Side-chain substitutions in a minibinder against an IS200-like transposase protein

The target is a transposase IS200-like domain-containing protein from Bacteroidota.

Target sequence: MEPGYYYHIYKDANGTENIFREDENYQFFPRQYARYLDEVVNTYAYCLIPNHFHLLVGVKEEEQLKSTFPKFGTLEKLISKQFANFFSSYTQSFNKVYDRRGSLFVKNFKRTPILDERQWQETFLYIHLNPVKHGFVKDHQDWKWSSWHAYQSLNRPLNLNRAYFNNFFDGWEHVRNIIEVKKEWLMNKNLE

Starting binder sequence: MYEFLSYLNRKELKKMTKAEAKAKMSKIGEEFIEEQVRKGLAKNEKRLRDEVAYLIFFILFDLF

Predicted structure:
Amino acid sequence: MEPGYYYHIYKDANGTENIFREDENYQFFPRQYARYLDEVVNTYAYCLIPNHFHLLVGVKEEEQLKSTFPKFGTLEKLISKQFANFFSSYTQSFNKVYDRRGSLFVKNFKRTPILDERQWQETFLYIHLNPVKHGFVKDHQDWKWSSWHAYQSLNRPLNLNRAYFNNFFDGWEHVRNIIEVKKEWLMNKNLE
Amino acid sequence: MYEFLSYLNRKELKKMTKAEAKAKMSKIGEEFIEEQVRKGLAKNEKRLRDEVAYLIFFILFDLF
């Protein structure tokens, strides 16, 4: 992952396990995420579902990272280490609470570069529609554990960065108009 | 835009390669845009083209 670039980040639990079993897990994950990653990335969208998560992030600029971590070696290794430390921290706490052993997540998380404005827009919408895609809800607005409502809230789980939204969309009415057609496409999948 | 979706078949698209699915949806999209313009239903052809292209991109992202 490179400084100053955008990424779609997603990771599955191992096997058939859920990484979120109860409301406290959905609240704890964002707090731990912010501890390790708030100084490394800006987070623009998220969705937490029982067995995986999705994030839209921008890696902070090289100057910001060097200012915060002036003695660290390569910035790519710094970024990877902070994600690894976050996953390890969440896993250790989860295992202690549930008297569980072993890794909770698959070995490698996915990180897809976002190369243009269209890809950023579609990733943002896809992340918020993910609970509809997987059949947890019929309406993305009914899913409590995504950034959809956080854009209008005083609370910002994962230290959600809302400042760049208008670089990619022409207001929330624009988003509301285009997301419904995509939701209809996903709902047809569920009815097959 | 819901009319455009009505011309697509998810099962057929899933059986294709990504390139074949993109080509098929692009052809259907061009026919849809031409028909909307002909009927006077498209107030802004450029916006309609962008919306169709974005929806095709989303569908490809979902399927592949």

Every structure and every effect on binding described here comes from computation, not from experiment.

Does changing binder Arg10 to Tyr, in helix 2, make a better, worse or equivalent binder? Equivalent, by prediction. Neither version has a reliably modelled position on the target, so contacts cannot explain the tie. The starting design remains the reference, the best so far and the one on which each new design is built.

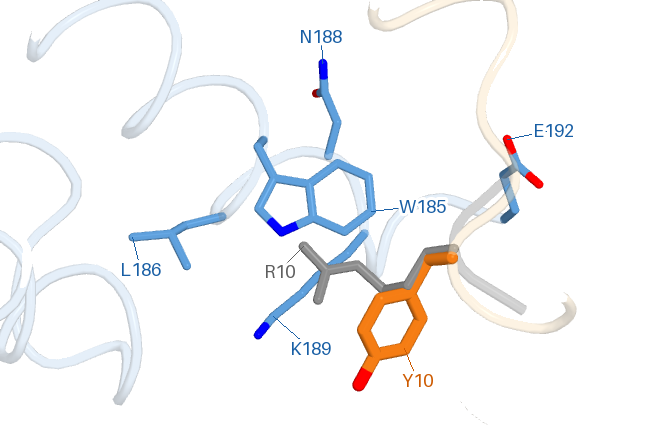
Arg10 to Tyr, with the old side chain in gray, the new one in orange, and target residues including Trp185 and Lys189 in blue. In every panel, a dashed line is a polar contact in that particular model; the discussion ignores those that don't recur across predictions.

Are Tyr2 to Ser in binder helix 1 and Arg10 to Val, taken together, positive, negative or null for affinity? Negative, the prediction says. Both shorten a side chain, but the docking stays uncertain and neither can be blamed alone.

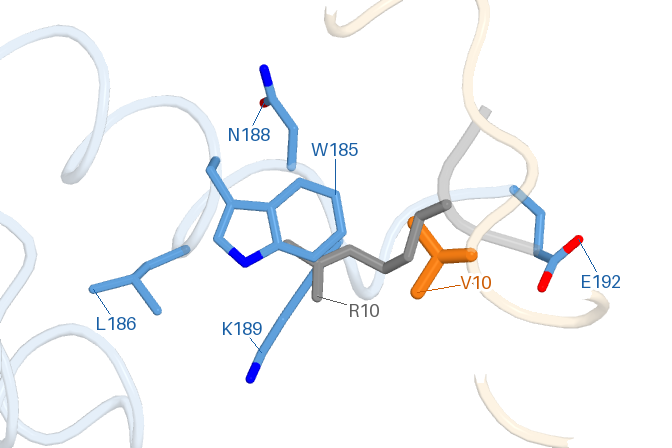
Arg10 to Val, with target Trp185, Asn188 and Lys189.

What is the verdict on Phe58 to Leu in binder helix 4: tighter, looser or the same binding? Looser, as computed. Leucine is still hydrophobic but has no ring, and without a dependable pose the loss cannot be traced to a contact.

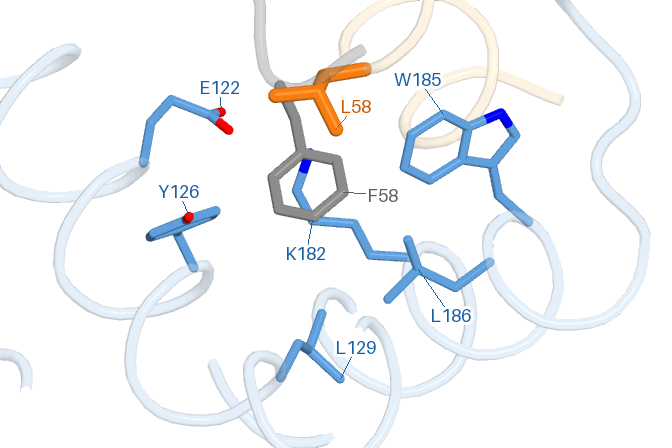
Phe58 to Leu, with target Tyr126, Leu129 and Leu186.

Is binding preserved when Leu5, in binder helix 1, becomes Arg? No, it is predicted to fall. A charge replaces a hydrophobic side chain, though neither model shows reliably what it faces.

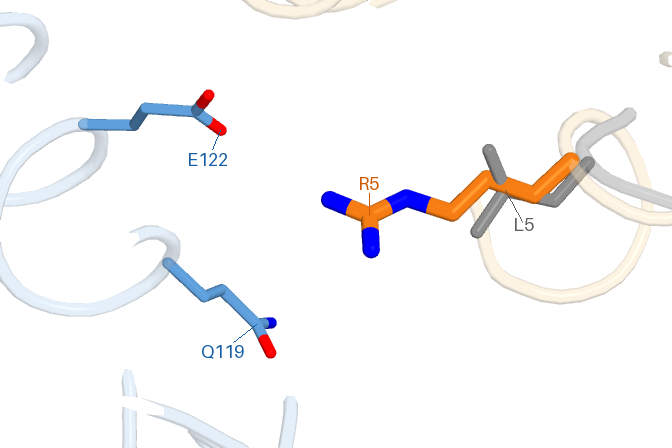
Leu5 to Arg, with the old binder laid onto the new pose beside target Gln119 and Glu122.

Is the binder better, worse or equivalent with Arg10 to Trp? Worse, by prediction. Tyrosine is tolerated here, so an aromatic ring alone seems not to be the problem, and the unsettled pose offers no further explanation.

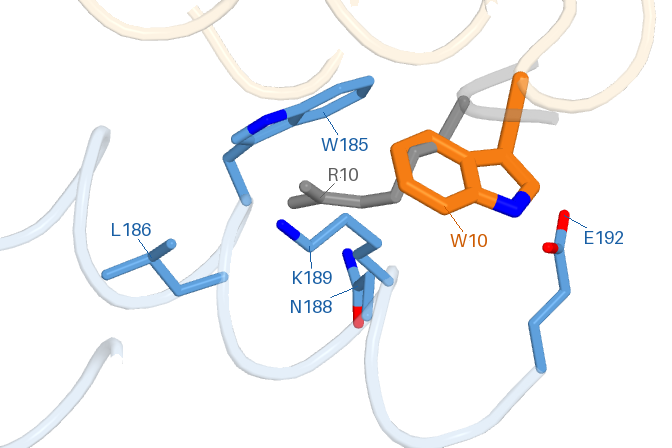
Arg10 to Trp, with target Trp185, Lys189 and Glu192.

How does binder Phe58 to His rate for affinity: positive, negative or null? Negative, as modelled. Histidine keeps a ring but is smaller and more polar. Either property might matter, as the placement is too doubtful to tell.

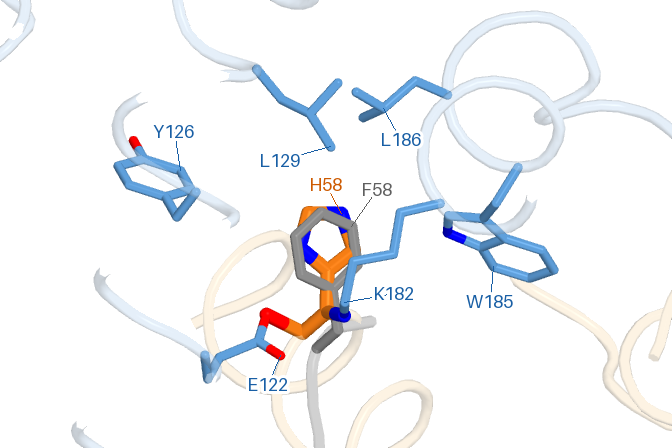
Phe58 to His, with target Tyr126, Leu129 and Lys182.

Does binder Leu5 to Phe give tighter, looser or the same binding? Looser binding is predicted. There are no trustworthy contacts to compare, but hydrophobic character alone appears insufficient to replace this leucine.

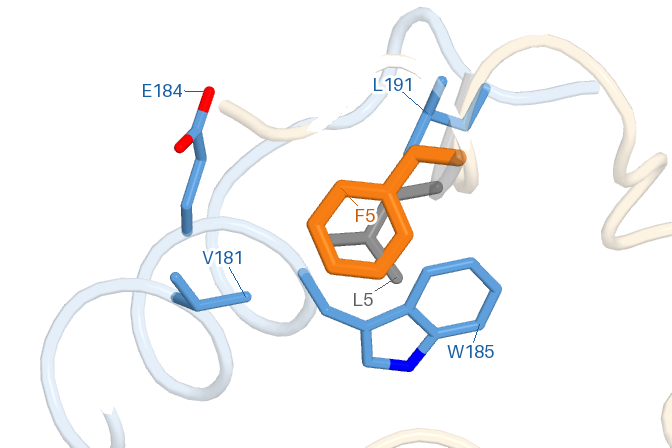
Leu5 to Phe, with target Val181, Glu184 and Trp185.

Is binding preserved with both Tyr54 to Arg and Phe58 to His in binder helix 4? No, computed binding is reduced, and the binder still finds no definite seat. His58 is unfavorable by itself, so the effect of Arg54 is unclear.

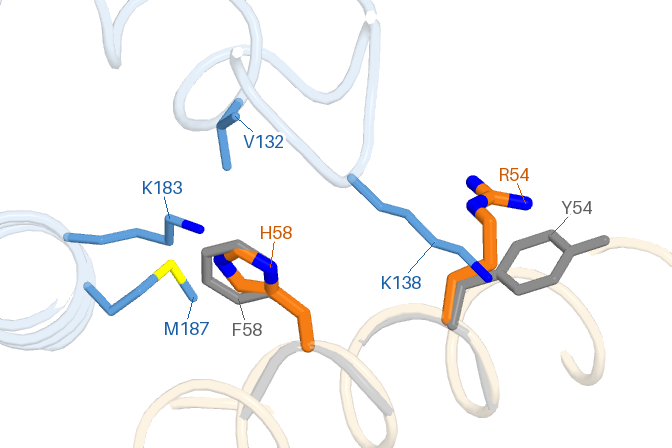
Tyr54 to Arg and Phe58 to His, with the old binder laid onto the new pose beside target Val132, Lys138, Lys183 and Met187.

Does Phe58 to Glu leave the binder better, worse or equivalent? Worse, the model says, again without a usable pose. Leucine, histidine and glutamate all fall short, which suggests that this position needs a large hydrophobic side chain. The starting design is still the reference.

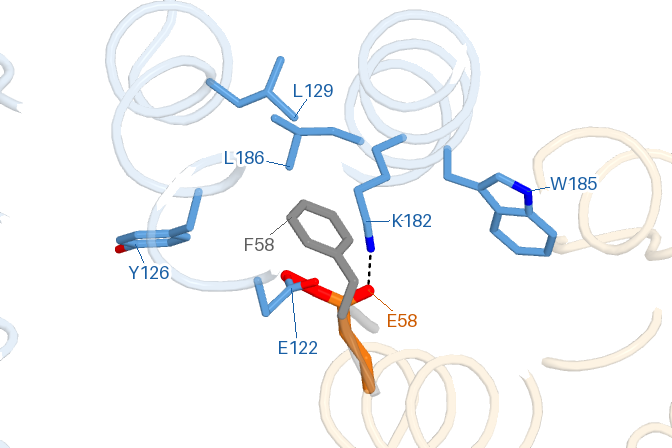
Phe58 to Glu, with target Glu122, Tyr126 and Leu129.

Is the pair Tyr54 to Ser and Phe57 to Ile, in binder helix 4, positive, negative or null for affinity? Strongly positive, by prediction. Where the reference has no dependable pose, this design has a defined one. Binder Ser54 hydrogen bonds to target Glu122 and Lys182, while binder Ile57 rests against target Arg118 and Glu122.

A plausible reading is that removing bulky rings lets the helix approach these charged residues, with serine supplying a short polar partner. The credit belongs to the pair, and both substitutions enter the new reference.

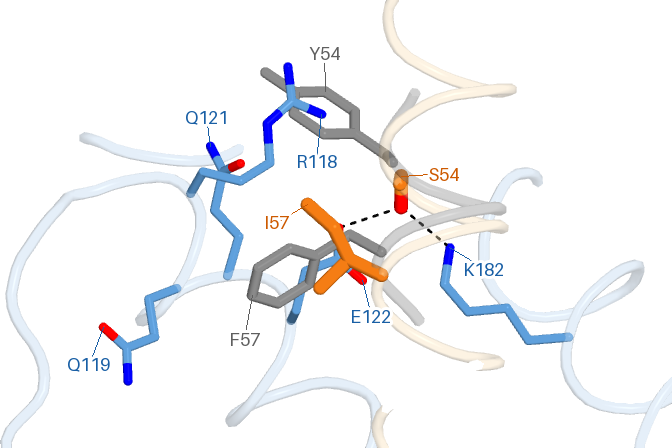
Tyr54 to Ser and Phe57 to Ile, with target Arg118, Glu122 and Lys182.

What is the verdict on Phe61 to Ile, a turn further along binder helix 4: tighter, looser or the same? Much tighter, as computed. Phe61 lies against target Glu122 and Tyr126, and isoleucine keeps both while adding target Thr123. Nearby, binder Ala53, Phe58 and Asp62 gain contact with target Arg118, Leu125 and Tyr126, respectively, although binder Ser54 loses its hydrogen bond to target Lys182.

Gains spread along the helix suggest that the compact, branched side chain lets the whole face fit more closely. This design becomes the reference.

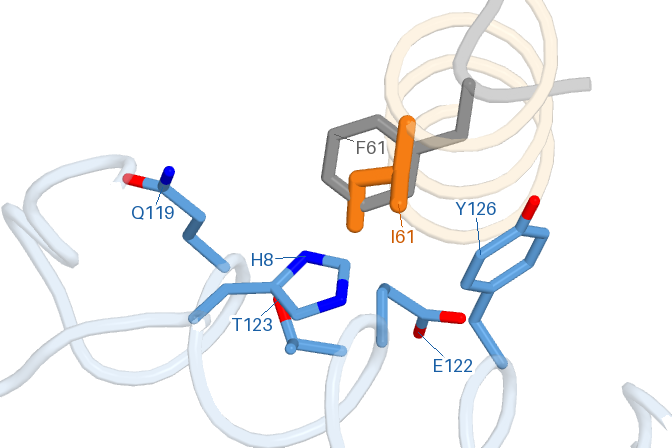
Phe61 to Ile, with target Glu122, Thr123 and Tyr126.

Is binding preserved when the binder takes Arg10 to Ala together with Ile61 to Val? No, it is predicted to drop sharply. Arg10 hydrogen bonds to the backbone of target Trp185 and Asn188, and its own backbone bonds to that of target Leu191. Alanine loses these bonds and simply touches target Trp185 and Lys189. Val61, one carbon smaller than isoleucine, keeps no consistent contact with the target.

Binder Leu5, Leu8 and Ala53 also lose contacts. Gains elsewhere, including a salt bridge from binder Arg47 to target Asp170, do not make up the difference. Either shortening could be responsible, and neither is kept.

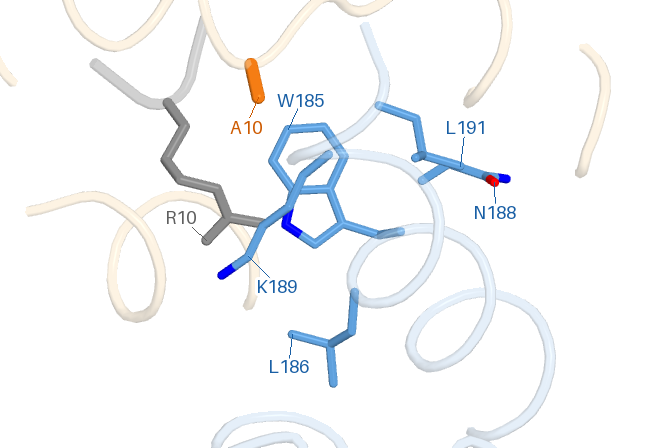
Arg10 to Ala, with target Trp185, Asn188, Lys189 and Leu191.

Does Lys11 to His, in binder helix 2, make a better, worse or equivalent binder? Equivalent, as modelled. Both side chains lean on target Glu192, so the lysine's charge seems to add little. Binder Ser54 regains its hydrogen bond to target Lys182, but the reference is unchanged.

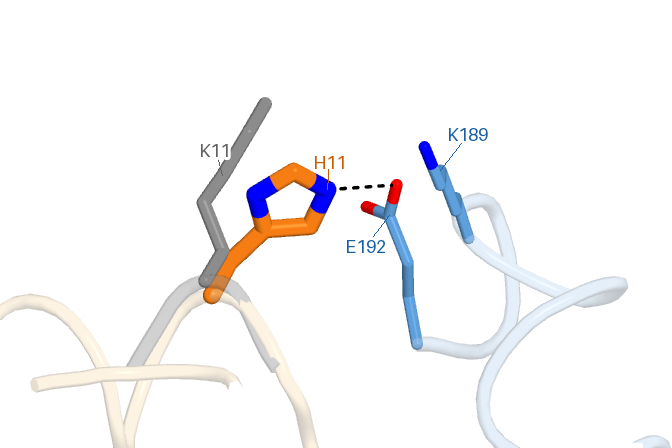
Lys11 to His, with target Lys189 and Glu192.

How do Asp50 to Pro and Ile57 to Met, both in binder helix 4, rate for affinity: positive, negative or null? Roughly null, by prediction. Asp50 holds target Arg118 through a salt bridge and a backbone hydrogen bond, whereas proline only grazes it. Met57 keeps the isoleucine's partners and also reaches target Gln119, and binder Arg10 picks up target Glu192. Losses and gains may cancel, or each may be small. Neither substitution is carried forward.

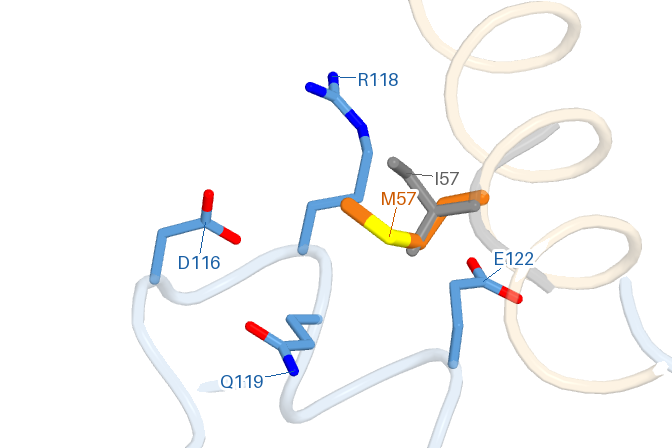
Ile57 to Met, with target Arg118, Gln119 and Glu122.

Is binding tighter, looser or the same with Leu5 to Met in binder helix 1 and Ile59 to Val in helix 4? About the same, as computed. Met5 meets target Val181, Glu184 and Trp185 just as leucine does, and Val59 stays against target Trp185, which probably explains the tolerance. Added hydrogen bonds, from binder Ser54 to target Lys182 and from the binder's Asp62 backbone to target Lys133, bring no clear advantage. The reference stands.

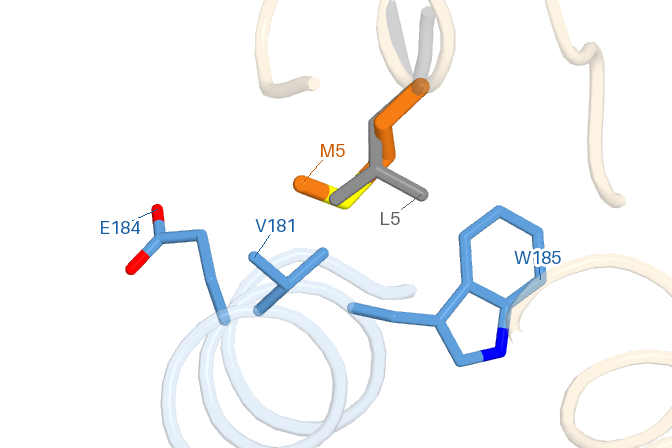
Leu5 to Met, with target Val181, Glu184 and Trp185.

Is binding preserved with binder Ile57 to Thr? Preserved and improved, the prediction says. Threonine sits against target Arg118 and Glu122, as isoleucine does, and binder Ser54 recovers its hydrogen bond to target Lys182. That bond also returns in designs that do not improve, so the contacts do not fully explain the gain. A smaller, more polar side chain may simply suit these charged neighbors. Thr57 joins the reference.

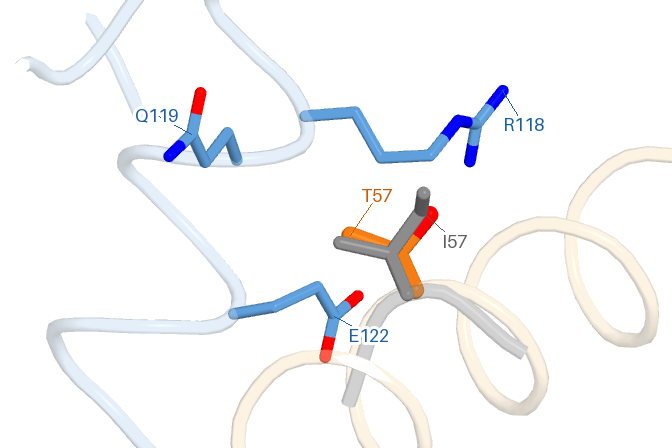
Ile57 to Thr, with target Arg118, Gln119 and Glu122.

The best design overall carries Tyr54 to Ser, Phe57 to Thr and Phe61 to Ile. It is predicted to bind far better than the starting design, and its interface is modelled with confidence.

Its sequence: MYEFLSYLNRKELKKMTKAEAKAKMSKIGEEFIEEQVRKGLAKNEKRLRDEVASLITFILIDLF

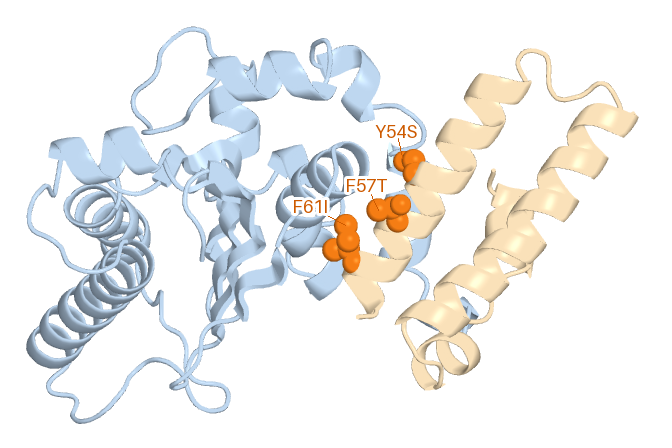
The whole complex, with the target in pale blue, the binder in pale orange, and binder Ser54, Thr57 and Ile61 as orange spheres.

The predictions favor a binder whose helix 4 presents compact side chains around one large hydrophobic anchor. That anchor is binder Phe58, which nestles among target Leu125, Tyr126, Leu129, Lys182 and Leu186. Small polar residues suit binder positions 54 and 57, where serine and threonine face the charged patch of target Arg118, Glu122 and Lys182. Binder position 61 does best with isoleucine, against target Glu122, Thr123 and Tyr126. On either side, binder Asp50 and Asp62 form salt bridges with target Arg118 and Lys133, respectively, and Asp62 also hydrogen bonds to target Tyr126 and Trp185.

The models also favor covering target Val181 and Trp185 with hydrophobic side chains. Binder Met1, Tyr2 and Leu55 meet the valine, binder Leu8, Ile59 and Leu63 meet the tryptophan, and binder Leu5 spans both. Binder Arg10 adds a hydrogen bond to the target backbone at Trp185. There is some latitude in this region, since the binder tolerates His11, or Met5 together with Val59.

The predictions argue against restoring the binder's aromatic pair at 54 and 57 or its phenylalanine at 61, and against shortening positions 10 and 61 together. Leucine, histidine or glutamate at 58, arginine or phenylalanine at 5, tryptophan at 10, and Ser2 with Val10 are also disfavored, though those comparisons come from binders whose placement on the target is uncertain.